# Notebook: a minibinder against the strand wall of phospholipase A1

The target is phospholipase A1 from Klebsiella pneumoniae, an outer-membrane enzyme that cuts phospholipids. The binder covers a patch built mostly from neighboring strands. Its surface is largely greasy, with valine, leucine and isoleucine side chains, a few tyrosines and threonines between them, and some charge near one edge. The binder is a small protein with one short strand and three helices. Its strand runs beside a target strand, while the helices lay hydrophobic side chains over the rest.

Both the structures and the binding effects described here were computed from models; none were measured. Whether any of these designs binds in reality is unknown.

Target sequence: MGFATDYQFAGWTLRDIEMGYNHDSNGRSDPTSRSWNRLYARLMAQNGNWLVEVKPWYVVGNTDDNPDITKYMGYYRLKVGYQLGEAILSAQGQYNWNTGYGGAELGVSYPITKHVRAYTQIYSGYGESLIDYNFNQTRVGVGLMLNDLF

Starting binder sequence: QLFGFVEINGGDPELQEKFKEQLEAYREYFKRNKPNGKDAAEFLKALKFWRKFFKAALKLYAKLSGSSKEEVEEIEKAFDEYISELEEFAKEYQ

Here is the predicted structure of the unmutated complex.
Amino acid sequence: MGFATDYQFAGWTLRDIEMGYNHDSNGRSDPTSRSWNRLYARLMAQNGNWLVEVKPWYVVGNTDDNPDITKYMGYYRLKVGYQLGEAILSAQGQYNWNTGYGGAELGVSYPITKHVRAYTQIYSGYGESLIDYNFNQTRVGVGLMLNDLF
Amino acid sequence: QLFGFVEINGGDPELQEKFKEQLEAYREYFKRNKPNGKDAAEFLKALKFWRKFFKAALKLYAKLSGSSKEEVEEIEKAFDEYISELEEFAKEYQ
Repeated sequence: MGFATDYQFAGWTLRDIEMGYNHDSNGRSDPTSRSWNRLYARLMAQNGNWLVEVKPWYVVGNTDDNPDITKYMGYYRLKVGYQLGEAILSAQGQYNWNTGYGGAELGVSYPITKHVRAYTQIYSGYGESLIDYNFNQTRVGVGLMLNDLF
Repeated sequence: QLFGFVEINGGDPELQEKFKEQLEAYREYFKRNKPNGKDAAEFLKALKFWRKFFKAALKLYAKLSGSSKEEVEEIEKAFDEYISELEEFAKEYQ
């Protein structure tokens, strides 16, 4: 359940408040089956060129395929976006302060045409994917994306 | 999203083919959705900017991944070829 808002404080505008339930799975059979369920909240705010989103969660239900998933994924995800001219810079990630595990993604996009953006990303740490939630990886990648929100 | 994201692990023997597949998908998209109102100069400018960002990301990748100099150079060469093909494609729309 979510709703839009225009509440303002100190130059920030709170744009979205959402609460709900996520079920995520990779759809595989054992031994590569992975799934988890979360009760979550999501808050997104904007101030000028800045966009910030935080998504805390609480794991519920069965984690039998990955019982240590919170050890690596923690309890929240943070996203930050910044419009720098025509470029959009982004960062997102999670960090478990109790265990010291986490992962982060940095990205940049730039328009090539009205509807297409070039995109470059680097990811480092844990949680890059559900199957690899417990592996430390560094990946770089590129692509073209439609001119919708990244 | 128009295209899949090409992730690069150091030493990926299929990297060149992944880029080629992505280029073919881009060409098909642009044939159906010809860029309008924008000249090739803006397209080429964007590709120059993209080269700079990728090179910065690749330097960080090299430090964080522990990949060999040879693996990183292979990735850079493949990306340069990919961008060069996009530059040729952009000239068709002047």

In the starting model, the backbones of binder residues Val6 and Ile8 hydrogen-bonded to target Val142 and Val140. Binder Trp50, in the middle of helix 2, packed on several target residues and hydrogen-bonded to target Thr120. This was the first working design.

## F49I

Phe49 sits on helix 2 of the binder, where its ring packed against target Tyr110. The mutation replaced it with isoleucine, which is smaller and not aromatic.

The modelled interaction got stronger, and F49I was carried forward into the working design. Ile49 still packed on Tyr110, while binder Phe43 and Leu64 lost their contacts with target Thr113 and Thr138. The contacts do not explain the gain; a better fit for the more compact aliphatic side chain is only an inference.

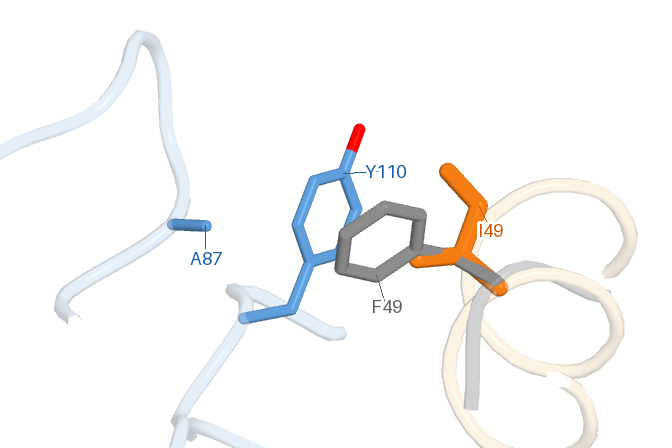
Close-up of F49I, with the old side chain in gray, the new one in orange and target residues Ala87 and Tyr110 in blue. Dashes in these pictures mark polar contacts in a single prediction; the text follows the consensus of the predictions, so the two can differ.

## Q1D/F3L/E81D

Gln1 and Glu81 of the binder had no steady target contact. Phe3, on the binder's strand, packed on target Val116, Leu144 and Leu146. This design made the first residue acidic, shortened the acid at 81 and exchanged the aromatic ring at 3 for leucine.

By the score it was level with the working design, which stayed as it was. Leu3 kept all three hydrophobic contacts, and its backbone now hydrogen-bonded to Leu144. The backbone of Asp1 did the same with Leu146, and Asp81 still touched nothing steadily. Leucine probably held its place because it is as hydrophobic as this part of the target.

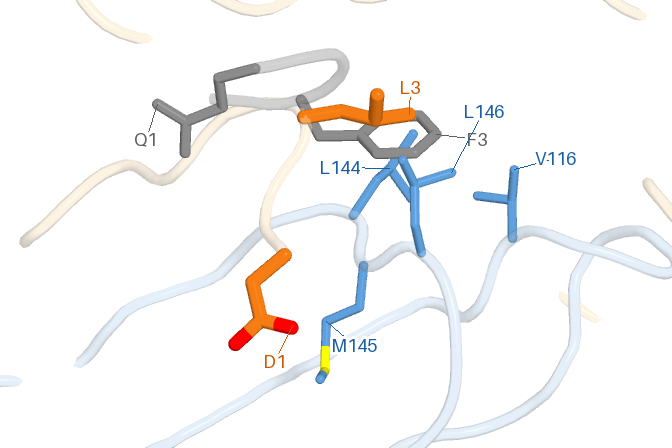
Close-up of F3L and Q1D beside target residues Val116, Leu144, Met145 and Leu146.

## F30Q/A57L/L64I

On helix 1, binder Phe30 packed on target Thr113, Val116 and Leu144. On helix 2, Ala57 and Leu64 made only marginal contacts, Ala57 near Thr120, Ile122 and Val140, and Leu64 near Ile122, Ser124 and Thr138. The mutations put a polar amide at 30, a larger hydrophobic side chain at 57 and a branched isomer at 64.

Predicted binding was essentially unchanged, and none of the three was kept. Gln30 lost its target contacts, whereas Leu57 packed on Val108, Thr120 and Ile122. Ile64 remained marginal. The loss at 30 and the gain at 57 may have offset each other, but the combination cannot show it.

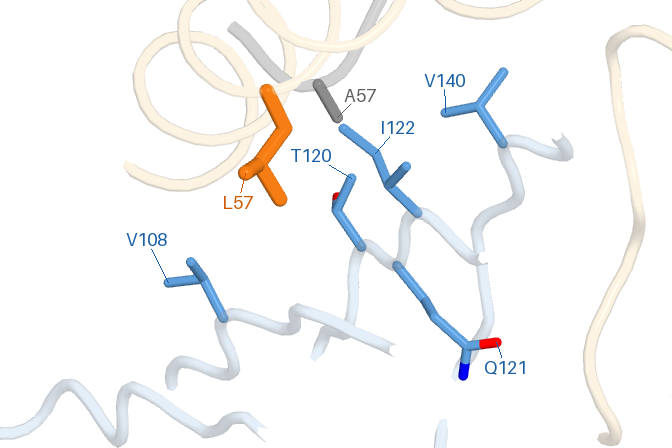
Close-up of A57L with target residues Val108, Thr120, Gln121, Ile122 and Val140.

## L2F/E7Y/A46V

Binder Leu2 had no steady contact. Glu7, on the strand, formed a salt bridge with target Arg139 but also lay near the like charge of target Glu128. Ala46, on helix 2, packed on target Tyr110 and Ile112. The design enlarged all three side chains and removed the charge at 7.

It was expected to bind about as well as the working design, so nothing was carried forward. Phe2 reached target Tyr119 and Met145, and Val46 added Pro111 to its contacts. Tyr7 gave up the salt bridge but hydrogen-bonded to Gln121 and Glu128. Replacing a mixed charge environment with polar and aromatic contacts may have come out even.

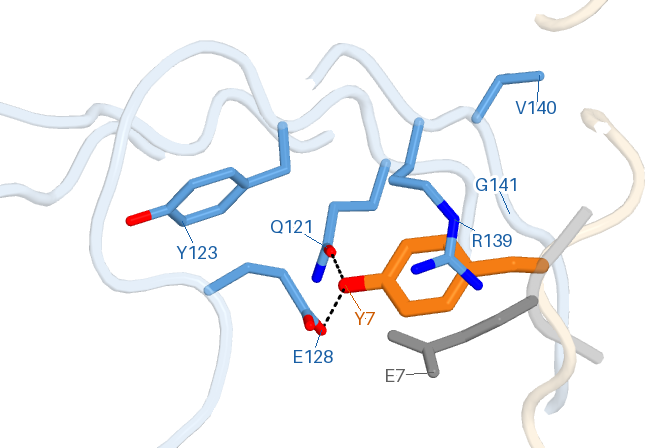
Close-up of E7Y with target residues Gln121, Tyr123, Glu128, Arg139, Val140 and Gly141.

## F3L/Y26L/Y29L

F3L returned, this time with two changes on helix 1. Phe3 packed on target Val116, Leu144 and Leu146; Tyr26 packed on Leu144 and Tyr29 on Val116. All three aromatic side chains became leucine.

This design was superior by the score, and all three mutations joined F49I in the working design. Leu3 added a contact with Met145 and again gained a backbone hydrogen bond to Leu144. Leu26 reached Ile112 as well as Leu144, while Leu29 stayed on Val116. Nearby, the side chain of binder Trp50 hydrogen-bonded to the backbone of Tyr119. Aliphatic leucines plausibly suit this aliphatic surface, although the result belongs to the set and not to any one member.

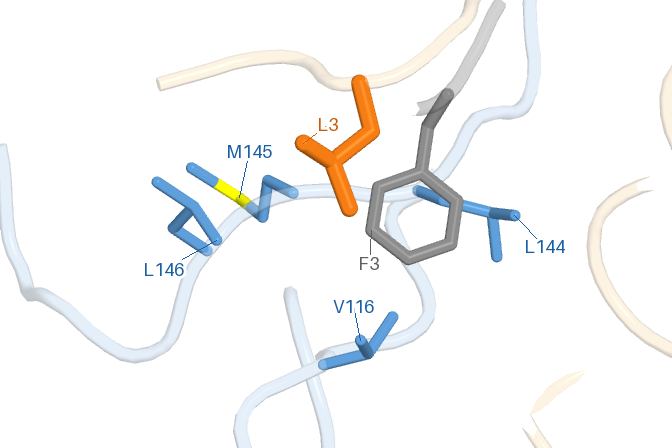
Close-up of F3L with target residues Val116, Leu144, Met145 and Leu146.

## E7P

Glu7 still paired with target Arg139 and still sat near target Glu128. Proline removed the charge and placed a rigid residue in the binder's strand.

The modelled interaction was neither clearly stronger nor clearly weaker, and Glu7 was retained. Pro7 packed on Arg139 without a salt bridge. Binder Asn9 picked up a side-chain hydrogen bond to the backbone of Thr138, which may have helped make up for the lost charge pair.

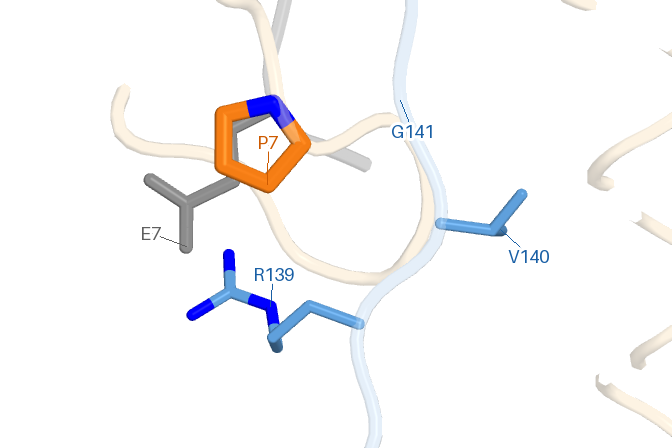
Close-up of E7P with target residues Arg139, Val140 and Gly141.

## F79T

Phe79 is the one helix 3 residue in steady contact with the target, packing on Val142. Threonine is much smaller and partly polar.

This design was expected to be a weaker binder, so Phe79 stayed. Thr79 made only a marginal contact with Val142. Ile8 of the binder gained contacts with Gly141 and Val142, but these did not rescue the design. The likely reason is the loss of hydrophobic surface over Val142.

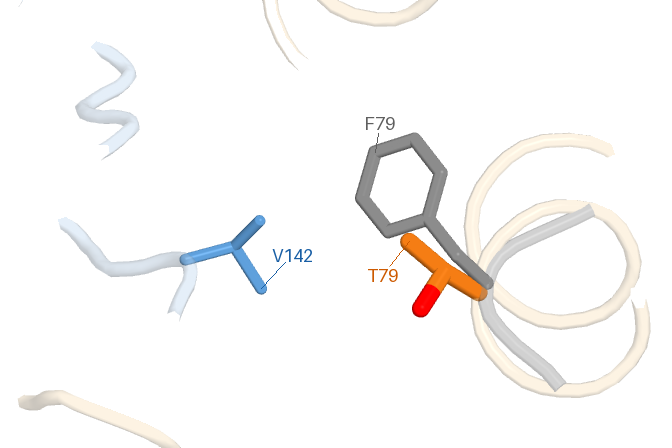
Close-up of F79T with target residue Val142.

## F79Y

The same position was tried with tyrosine, which keeps the aromatic ring of Phe79 and adds a hydroxyl. The old side chain packed on target Val142.

By the score there was little to separate the two, and phenylalanine remained in the working design. Tyr79 also packed on Val142. Keeping the ring probably preserved the contact that threonine had largely given up.

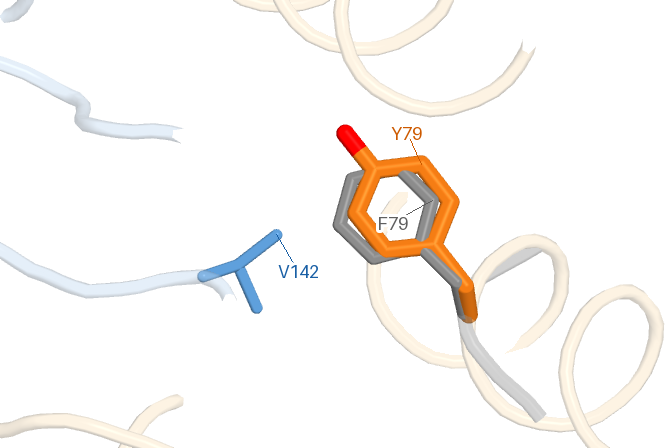
Close-up of F79Y with target residue Val142.

## F30T/F53M/F54Y

In the current model, binder Phe30 made only a slight contact with target Thr113. On helix 2, Phe53 packed on Val108 and Phe54 on Val142. The mutations put a small polar residue at 30, a flexible thioether at 53 and a hydroxylated ring at 54.

The result was inferior by the score, and all three phenylalanines were retained. Thr30 had no steady contact. Met53 kept Val108 and gained Tyr110, and Tyr54 stayed on Val142. Binder Leu26 moved its packing from Leu144 to Val116. These mixed changes do not explain the decline, and the design cannot say which mutation caused it.

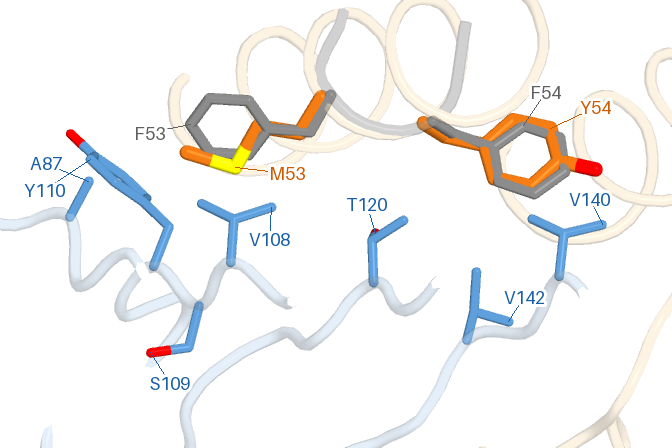
Close-up of F53M and F54Y with target residues Ala87, Val108, Ser109, Tyr110, Thr120, Val140 and Val142.

## L47F/L58W/L64K

All three leucines lie on helix 2. Leu47 packed on target Ile112, Leu64 packed on Thr138, and Leu58 came only marginally near Val140. The design placed larger aromatic side chains at 47 and 58 and a positive charge at 64.

The predicted interaction weakened by a large margin, and the working design was unchanged. The model no longer placed the binder reliably on the target, so no new contacts can be read from it. Added bulk and charge along a mostly hydrophobic helix face are a plausible cause, but their shares cannot be separated.

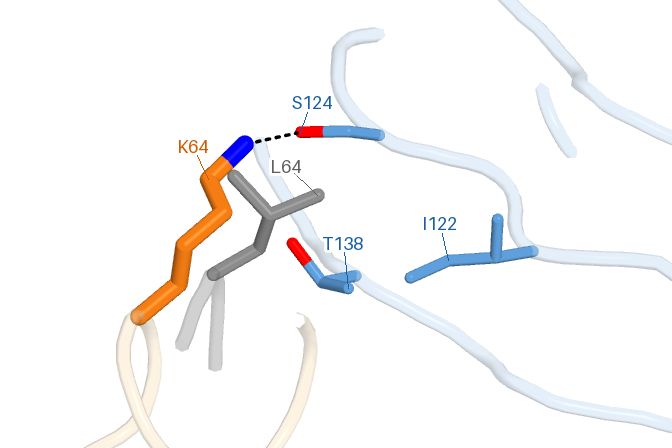
Close-up of L64K with target residues Ile122, Ser124 and Thr138.

## Q22L

Gln22, on helix 1 of the binder, packed on target Gly143 and Leu144. Leucine is similar in length but lacks the polar amide.

The change left predicted binding about where it was, and Gln22 was kept. Leu22 held both contacts and added Val142. The extra hydrophobic contact brought no clear gain, which suggests that this position accepts either character.

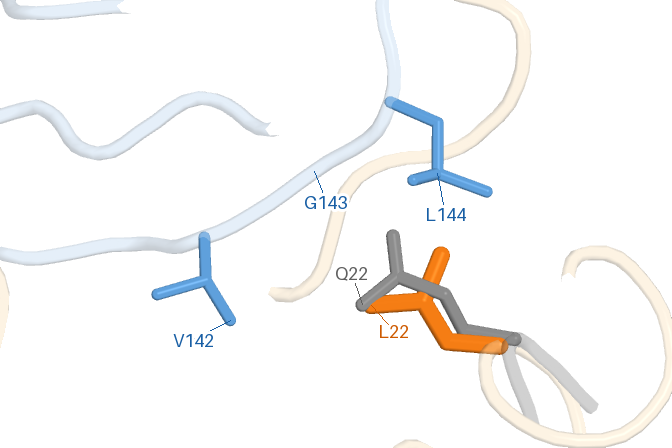
Close-up of Q22L with target residues Val142, Gly143 and Leu144.

## L29M/F43L/F79L

Binder Leu29 packed on target Val116, Phe43 on Ile112 and Phe79 on Val142. The mutations gave position 29 a more flexible side chain and removed the rings at 43 and 79.

This was expected to be a weaker binder, and none of the mutations was adopted. Each new side chain nevertheless kept its predecessor's contact. Binder Asn33 lost its packing on Lys114, while Phe54 gained Thr120. The contacts leave the decline unexplained; reduced aromatic surface at 43 and 79 is one possibility.

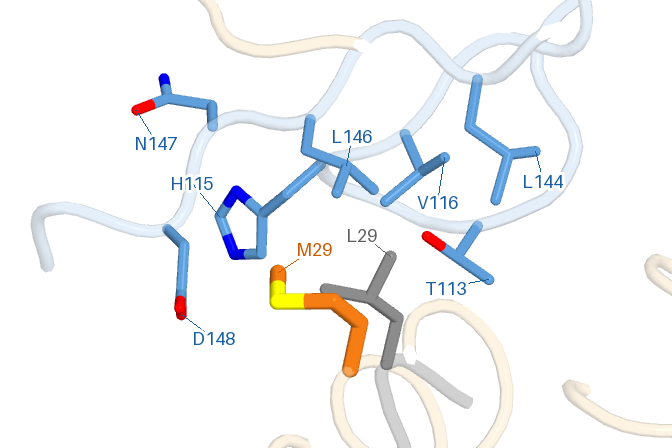
Close-up of L29M with target residues Thr113, His115, Val116, Leu144, Leu146, Asn147 and Asp148.

## L29I

Here position 29 changed alone. Leu29 packed on target Val116, and isoleucine offered the same hydrophobic character with a different branching pattern.

Predicted binding held steady, and leucine remained. Ile29 still packed on Val116, although binder Asn33 again lost Lys114. The similar size and hydrophobicity of the two residues probably account for the even result.

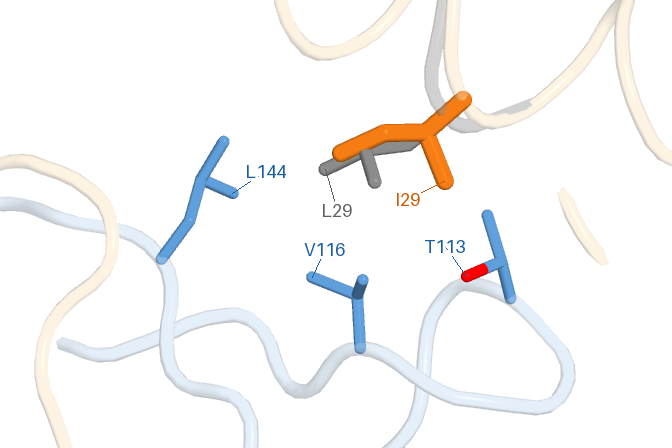
Close-up of L29I with target residues Thr113, Val116 and Leu144.

## F43W

Phe43, near the start of the contacts made by helix 2, packed on target Ile112. Tryptophan kept an aromatic side chain there but made it larger.

The modelled interaction became weaker, and Phe43 stayed. Trp43 packed on both Ile112 and Thr113, so its own contacts had grown. Elsewhere, binder Leu2 lost Tyr119, Leu26 lost Ile112 and Leu29 exchanged Val116 for Leu146. The larger side chain may have disturbed its neighbors' packing.

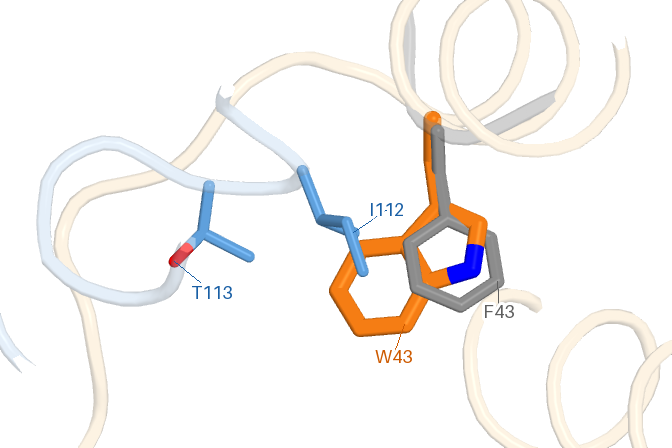
Close-up of F43W with target residues Ile112 and Thr113.

## A57G

Ala57 made only marginal contacts with target Thr120, Ile122 and Val140. Glycine removed its small side chain.

This design matched the working design by the score, and alanine was retained. Gly57 remained marginally close to Ile122 and Val140. So little side chain was lost that a small effect is unsurprising.

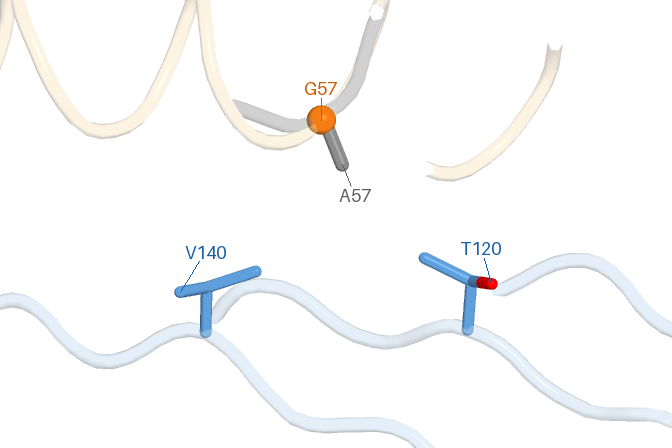
Close-up of A57G with target residues Thr120 and Val140.

## F43W/K45L/L58A

F43W was tried again with two other helix 2 mutations. Phe43 packed on target Ile112, while Lys45 and Leu58 made marginal contacts with Tyr110 and Val140. The new residues were a larger ring, a hydrophobic side chain in place of a charge, and a much smaller alanine.

The combination was inferior by the score and was not adopted. Trp43 again reached Ile112 and Thr113, but Leu45 and Ala58 had no steady contact. Binder Leu2 and Phe19 lost Tyr119 and Val142. The larger ring at 43 may have contributed, as it had also accompanied a decline alone; the parts played by 45 and 58 remain open.

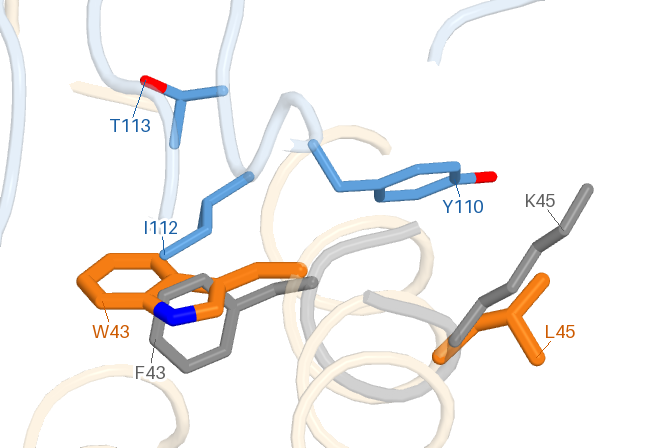
Close-up of F43W and K45L with target residues Tyr110, Ile112 and Thr113.

## The overall best design

The best design was the one reached with F3L/Y26L/Y29L on top of F49I. It was predicted to be a far stronger binder than the starting design, and its modelled interface was confident.

Final binder sequence: QLLGFVEINGGDPELQEKFKEQLEALRELFKRNKPNGKDAAEFLKALKIWRKFFKAALKLYAKLSGSSKEEVEEIEKAFDEYISELEEFAKEYQ

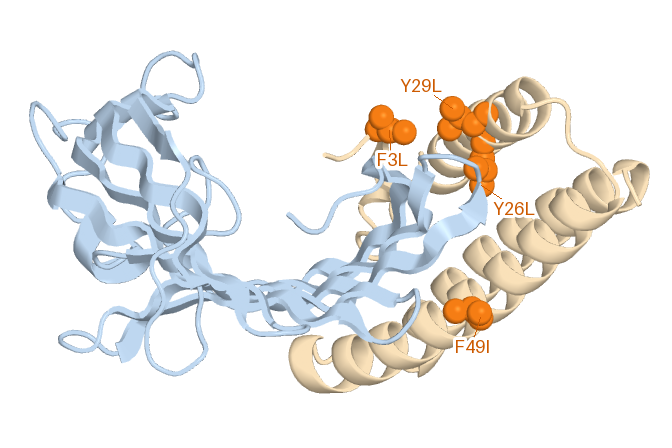
The whole final complex, with the target in pale blue, the binder in pale orange and the side chains that differ from the start as orange spheres.

## What this target wants from a binder

The predictions favor a strand that pairs with the target's backbone and helices that cover its greasy strands with well-sized hydrophobic side chains. In the final model, the backbones of binder residues Leu3, Gly4, Val6 and Ile8 hydrogen-bond along target residues Val140 to Leu144. Trp50 anchors helix 2 through packing and hydrogen bonds to Thr120 and the backbone of Tyr119, though it was never varied.

Against target Val116, Leu144 and Ile112, the predictions favor leucine at 3, 26 and 29 as a group. Isoleucine also serves at 29. At 49, isoleucine is preferred to phenylalanine over Tyr110. Aromatic residues are not unwelcome everywhere: position 79 favors phenylalanine or tyrosine over threonine against Val142, and position 43 favors phenylalanine over tryptophan beside Ile112. Leucine at 43 and 79 appeared only in a weaker combination, so its separate effects are unknown.

Some positions are forgiving. Position 7 tolerates losing its salt bridge to Arg139, 22 accepts glutamine or leucine, and 57 accepts alanine or glycine. The main things to avoid are shrinking the ring at 79, overfilling 43, and combining extra bulk at 47 and 58 with a positive charge at 64. More contacts alone are a poor guide, since Trp43 gained one in a design predicted to be weaker.